# Tuning a nanobody against a Clostridium DUF4280 protein

An arginine on a strand, flanked by two methionines in nearby loops, marks the binding site on this DUF4280 domain-containing protein from Clostridium. The binder is a 119-residue nanobody. All structures and binding outcomes here come from computation, and none from experiment.

Target sequence: MAKIYVVRGAKIRCSLGSMDSRIMIPVSHGVYAAEKPVLNINDYKEGQNITHFGICKKTGEPCSPKITGPWDGGQENDFIENVPALRDNCTTNCSCGGEISIVHHDQTPG

Starting nanobody: EVQLVESGGGLVQPGGSLRLSCAASGFTVSNYYMSWVRQAPGKGLEWVSYITWIEGFTNYADSVKGRFTISRDNSKNTLYLQMNSLRAEDTASYYCARFPNYGDPSIVWGQGTLVTVSS

Computed backbone of the complex, before any changes:
Amino acid sequence: MAKIYVVRGAKIRCSLGSMDSRIMIPVSHGVYAAEKPVLNINDYKEGQNITHFGICKKTGEPCSPKITGPWDGGQENDFIENVPALRDNCTTNCSCGGEISIVHHDQTPG
Amino acid sequence: EVQLVESGGGLVQPGGSLRLSCAASGFTVSNYYMSWVRQAPGKGLEWVSYITWIEGFTNYADSVKGRFTISRDNSKNTLYLQMNSLRAEDTASYYCARFPNYGDPSIVWGQGTLVTVSS
């Protein structure tokens, strides 16, 4: 199975959101795929990595996600800053009950 | 003082085009997730498009993909929405919004500009 790492700009989705977001990382961990910074399972911080999923389907108001913890399902054989690299099958959760997943890993072949 | 001021709305026939502008002051647009949000009369908010601060990644609501294009001009500190092939269902007030960032926890909204698509 090919390893599909998640890089800055990958599309992420909340099950209760109205629009997919882009996962961001302002300061790279120093690991790159196709010249884009690779993320790890600890990249789940509100306003830094995960920001906004449009309008929340549960509340009808703009999404303000509160993330319950690190991404689950990271690449156990590839560590970045002592935790697994983020993979395209990883998930985490919003405290409002939404599941956050990777829609597109955004590794663009050259 | 942080402000967003939208302009470019108006009346247009179906199939027509408009370009909305959002002039920003008090912050640099290229440092933030910027978006367009619309609200049709008597309806809820619909997130139309965004552009990210790093690398300028974009996304669009399915209802507008292929017809609308978000962009920014950093020299003018201005966000744009080019709207082509307009339809009656695009009639709405269009708002520019600045997404929260790590040091800025709230969404900043403009006052909106009305777009009416009618024969």

Numbering is sequential along each chain, rather than by an antibody scheme. Changes are always in the binder, and each design is built from and compared with the best design so far.

At the start, the binder's CDR2 lies along target M19 to M24, with its E55 forming a salt bridge to target R8. Framework residues L45, W47 and W109 cover target P62, while CDR3 reaches target Q48 and H52.

## Design 1: Y50→H

Problem: Y50 in CDR2 lies against target M19, D20, S21 and R22 and hydrogen-bonds to the D20 backbone. What does Y50→H do?

Solution: The predicted effect is strongly negative, and no reliable pose emerges. Histidine's shorter ring probably cannot both cover this stretch and reach the backbone.

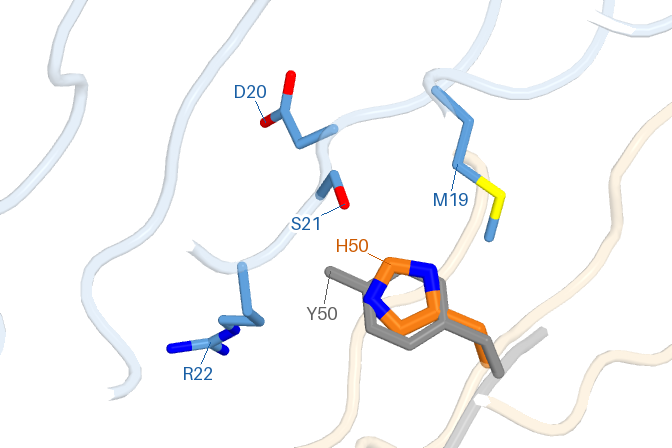
Y50→H beside target M19 to R22, with the old side chain gray, the new one orange and the target's residues blue. Throughout, dashed lines are the polar contacts of just the one model drawn; the text counts only contacts that most of the models share.

## Design 2: T58→Y

Problem: T58 in CDR2 hydrogen-bonds through its backbone to target R22. How does T58→Y fare?

Solution: Its predicted effect is sharply negative, leaving the binder without a trustworthy placement. Tyrosine has the same backbone atoms, so its bulk may disturb how the loop sits.

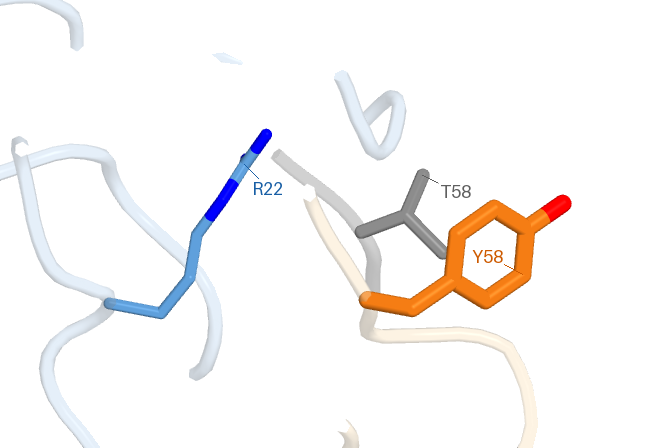
T58→Y with target R22.

## Design 3: I54→G + T58→D + D104→N

Problem: In CDR2, I54 touches target R8 and M24, and T58 bonds to target R22. D104 in CDR3 has no lasting contact. What follows from I54→G + T58→D + D104→N?

Solution: The predicted effect is positive, and all three are carried forward. D58 keeps the backbone bond, while G54 and N104 make no consistent contact. Binder Y33 gains packing against target M24 but loses a hydrogen bond to target S21. Glycine may relax the loop, or aspartate may suit the nearby arginine, but no single change can be credited.

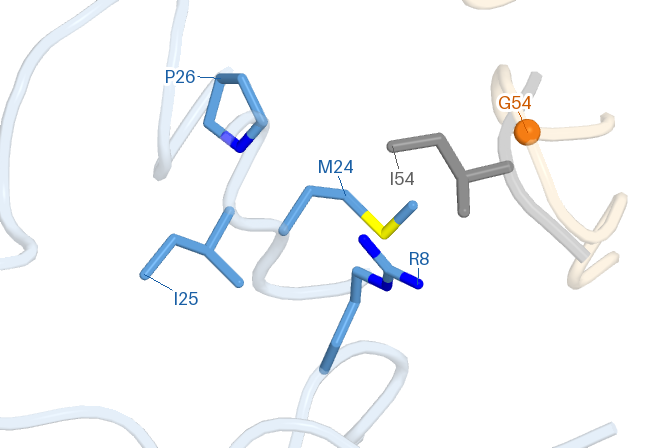
I54→G near target R8, M24, I25 and P26.

## Design 4: N59→K

Problem: N59 in CDR2 hydrogen-bonds to the backbone of target D20. What happens with N59→K?

Solution: The modelled complex loses its defined pose, a strongly negative predicted effect. A short amide seems to fit this backbone partner in a way that long, flexible, charged lysine does not.

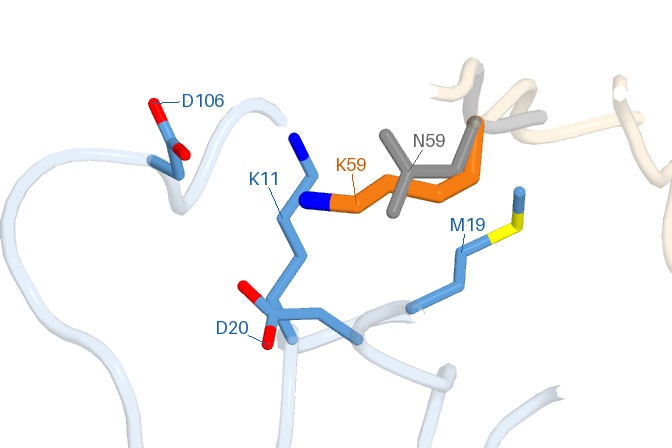
N59→K, overlaid on the earlier pose, with target K11, M19, D20 and D106.

## Design 5: F99→L

Problem: F99 in CDR3 rests on target T51 and H52. How does F99→L affect the fit?

Solution: Here the predicted effect is positive, and L99 stays. Leucine touches the same two residues, so the contacts alone do not explain the gain. A smaller, more flexible hydrophobic group may settle there more easily.

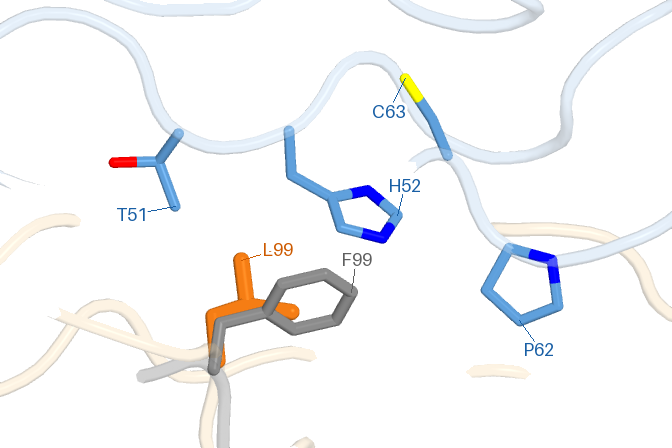
F99→L with target T51, H52, P62 and C63.

## Design 6: Y50→I

Problem: Y50 still spans target M19 to R22 and bonds to the D20 backbone. What comes of Y50→I?

Solution: The change has a strongly negative predicted effect and yields no credible complex. Isoleucine offers neither a ring nor a hydroxyl. Together with the histidine result, this suggests the site needs tyrosine's combination of broad surface and distant polar tip.

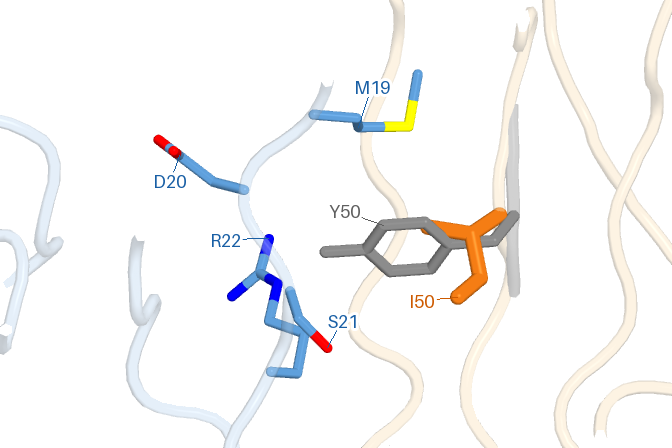
Y50→I, overlaid on the earlier pose, with target M19 to R22.

## Design 7: T52→R + D58→V + Y102→F

Problem: Binder T52 sits against target R22 and M24, D58 bonds to target R22, and Y102 leans on target Q48. What does T52→R + D58→V + Y102→F bring?

Solution: Together their predicted effect is heavily negative, with no settled binding position. A large positive side chain beside target R22 could cause crowding and repulsion, though the other two changes may contribute.

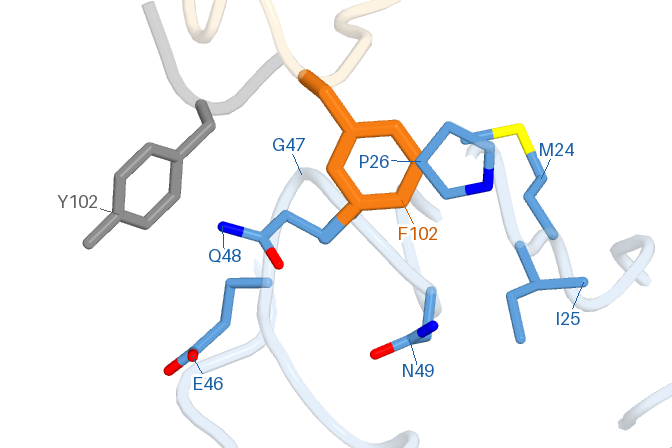
Y102→F with target M24 to P26 and E46 to N49.

## Design 8: N31→T + D58→T + L99→F

Problem: N31 in CDR1 has no regular target partner, D58 bonds to target R22, and L99 touches target T51 and H52. How does N31→T + D58→T + L99→F compare?

Solution: The predicted effect is negative. T31 stays clear of the target and T58 keeps the backbone bond, but F99 touches only H52. The loss is consistent with leucine's earlier advantage, although three changes share responsibility.

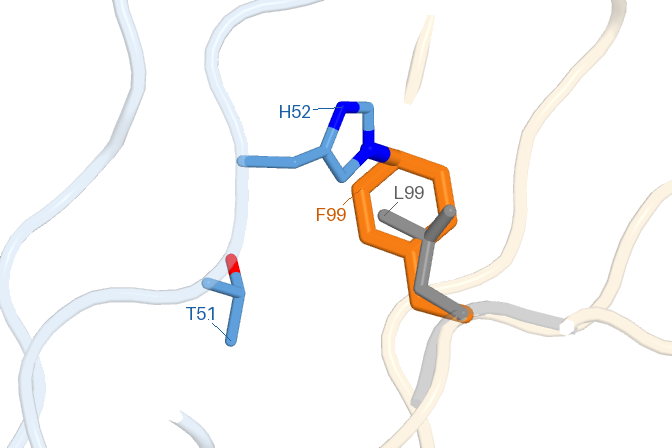
L99→F beside target T51 and H52.

## Design 9: W53→L + L99→Q + I107→V

Problem: W53 in CDR2 covers target R8, M24, I25 and P26. In CDR3, L99 meets target T51 and H52, and I107 meets target P62. What results from W53→L + L99→Q + I107→V?

Solution: No dependable pose remains, and the predicted effect is strongly negative. Two side chains shrink and another turns polar, probably weakening hydrophobic packing in several places at once.

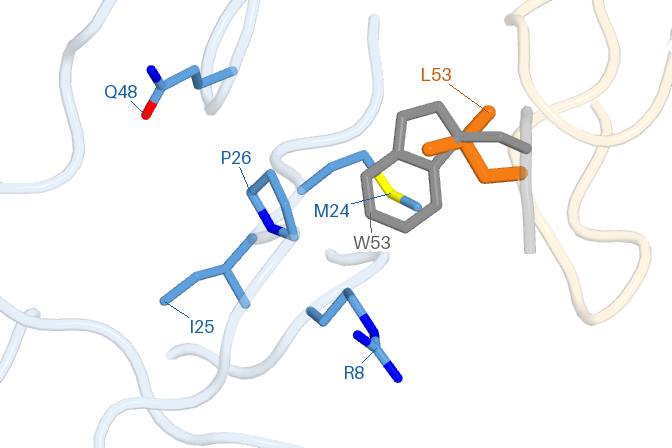
W53→L, overlaid on the earlier pose, with target R8, M24 to P26 and Q48.

## Design 10: T52→S + D58→T + L99→F

Problem: Binder T52 touches target R22 and M24, D58 bonds to target R22, and L99 lies on target T51 and H52. What about T52→S + D58→T + L99→F?

Solution: This set has a sharply negative predicted effect, and its placement is uncertain. Design 8 holds a pose with the same two reversions, which casts suspicion on serine. Threonine's methyl group may fill a small space, but T52→S is never tested alone.

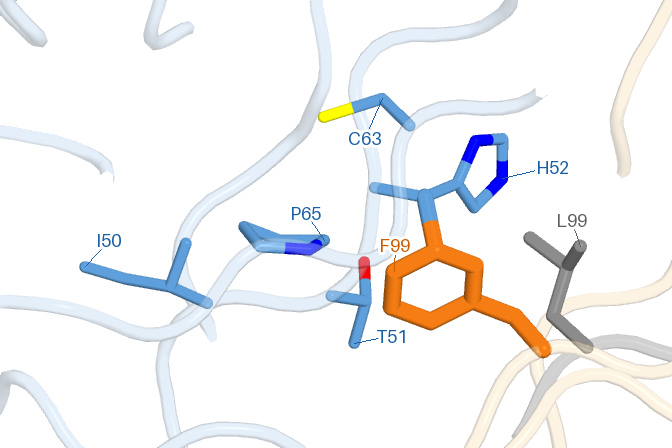
L99→F with target I50 to H52, C63 and P65.

## Design 11: S106→N

Problem: S106 in CDR3 makes no persistent contact with the target. What does S106→N do?

Solution: The predicted effect is neutral, so serine stays. Asparagine finds no partner either, as expected for a polar swap away from the interface.

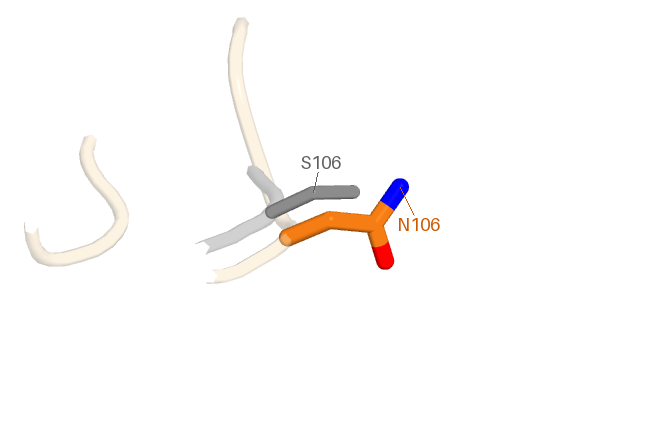
S106→N, with no target residue near enough to draw.

## Design 12: N101→D

Problem: N101 in CDR3 only grazes target G47. How does N101→D turn out?

Solution: Its predicted effect is strongly negative. D101 still brushes G47, and binder L45 loses contact with target P62. These small shifts hardly explain so large a drop. Repulsion from target E46, next to G47, is one possibility.

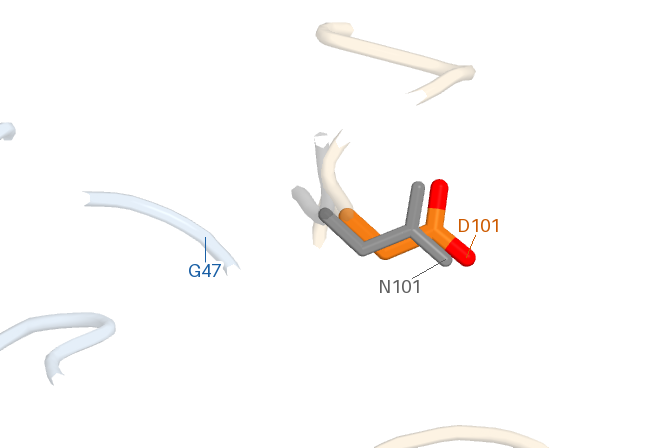
N101→D beside target G47.

## Design 13: Y33→F

Problem: In the best design so far, Y33 in CDR1 hydrogen-bonds to target S21 and the R22 backbone, and packs against target M24 and T51. What follows from Y33→F?

Solution: A positive predicted effect carries F33 forward. Both hydrogen bonds disappear, while the ring keeps its contacts with M24 and T51. The bonds may not have repaid the cost of taking the hydroxyl out of water.

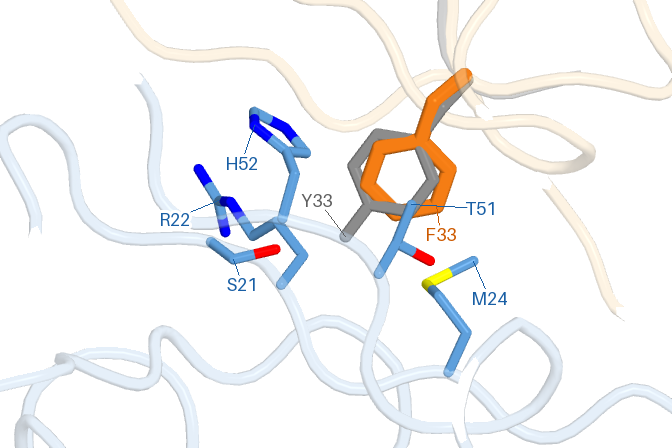
Y33→F with target S21, R22, M24, T51 and H52.

## Design 14: Y102→G

Problem: Y102 in CDR3 rests against target Q48. What happens with Y102→G?

Solution: The predicted effect is negligible, and tyrosine is retained. G102 just skims target G47. The ring's contact with Q48 apparently contributes little.

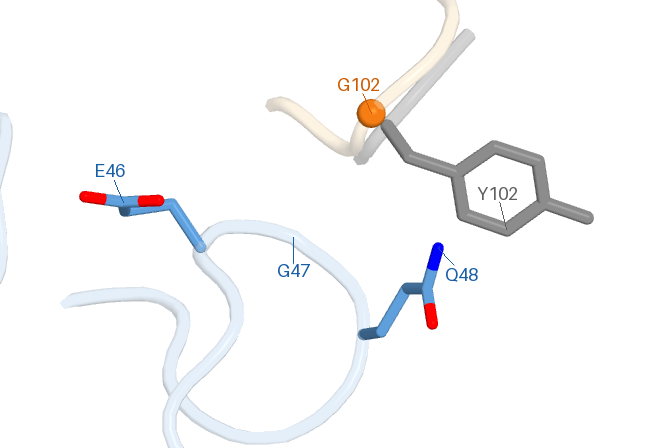
Y102→G near target E46, G47 and Q48.

## Design 15: F33→G

Problem: F33 in CDR1 lies against target M24 and T51. How does F33→G fare?

Solution: For this change the predicted effect is heavily negative, and no convincing pose is found. Removing the ring probably leaves a cavity. Both aromatic residues tried here support a complex, which points to the ring as the useful part.

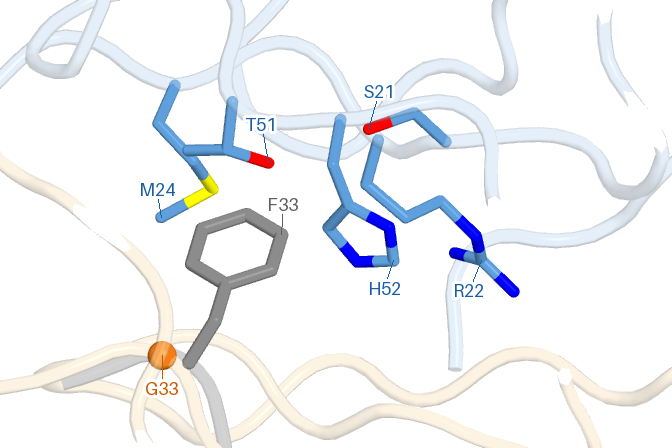
F33→G with target S21, R22, M24, T51 and H52.

## Design 16: N101→W

Problem: N101 in CDR3 now sits against target G47. What does N101→W bring?

Solution: The predicted effect is about neutral, so N101 remains. Tryptophan touches target P26 as well as G47, but binder F33 loses target T51, and the two may cancel. Given the aspartate result, this position seems to tolerate bulk better than negative charge.

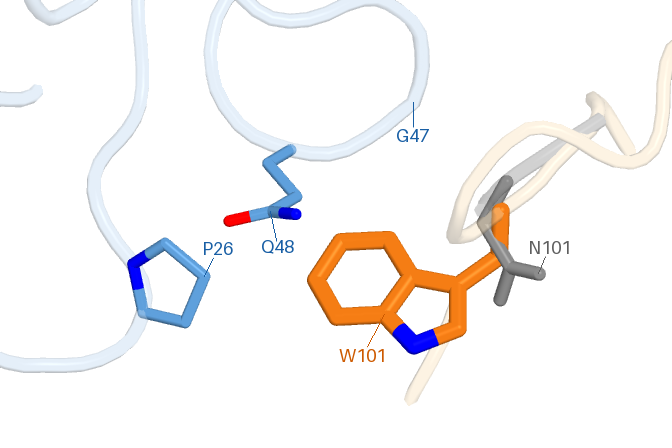
N101→W with target P26, G47 and Q48.

## Design 17: Y50→Q + T52→I + W53→V

Problem: In CDR2, Y50 covers target M19 to R22 and bonds to the D20 backbone, T52 touches target R22 and M24, and W53 covers target M24 to P26. What comes of Y50→Q + T52→I + W53→V?

Solution: The binder has no reliable position, and the predicted effect is strongly negative. Two large rings vanish together. Earlier results suggest that losing Y50 could be enough, though the contributions cannot be separated.

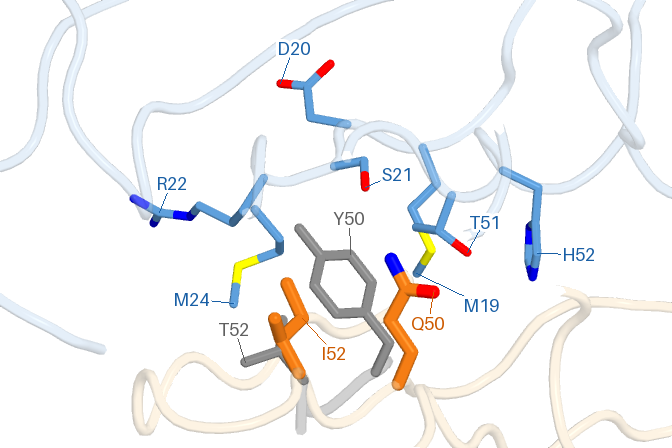
Y50→Q and T52→I with target M19 to R22, M24, T51 and H52.

## The best design and what the target favors

Design 13 is the best overall, carrying Y33→F + I54→G + T58→D + F99→L + D104→N. Its predicted binding is far better than the starting nanobody's, with moderate confidence in the modelled interface.

Final nanobody: EVQLVESGGGLVQPGGSLRLSCAASGFTVSNYFMSWVRQAPGKGLEWVSYITWGEGFDNYADSVKGRFTISRDNSKNTLYLQMNSLRAEDTASYYCARLPNYGNPSIVWGQGTLVTVSS

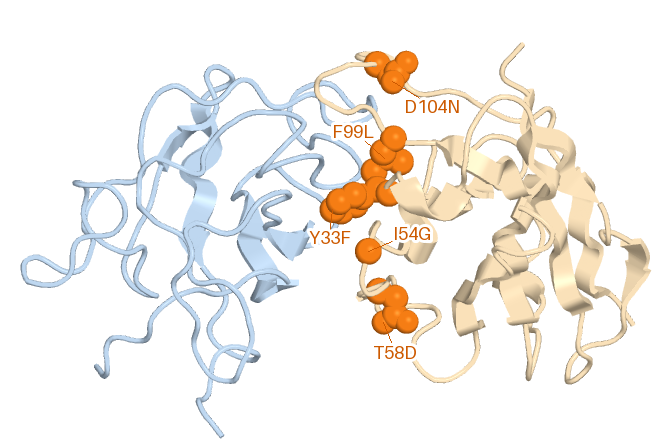
The final complex, with the target pale blue, the binder pale orange and the side chains that differ from the start as orange spheres.

The predictions favor a CDR2 fitted closely to target M19 through P26. Binder position 50 prefers tyrosine and 59 a short amide, both bonding to the target D20 backbone. Small T52 and broad W53 cover target M24, although the evidence for them comes only from combined changes. Position 58 supplies a backbone bond to target R22, which both aspartate and threonine support.

Beside target T51, the predictions favor nonpolar side chains: phenylalanine at binder position 33 and leucine at 99. The E55 salt bridge to target R8 and the framework packing around target P62 persist, but those binder residues are untested. Binder positions 102 and 106 appear more forgiving.

The predictions argue against replacing Y50, removing the ring at 33, or placing tyrosine at 58, lysine at 59 or aspartate at 101.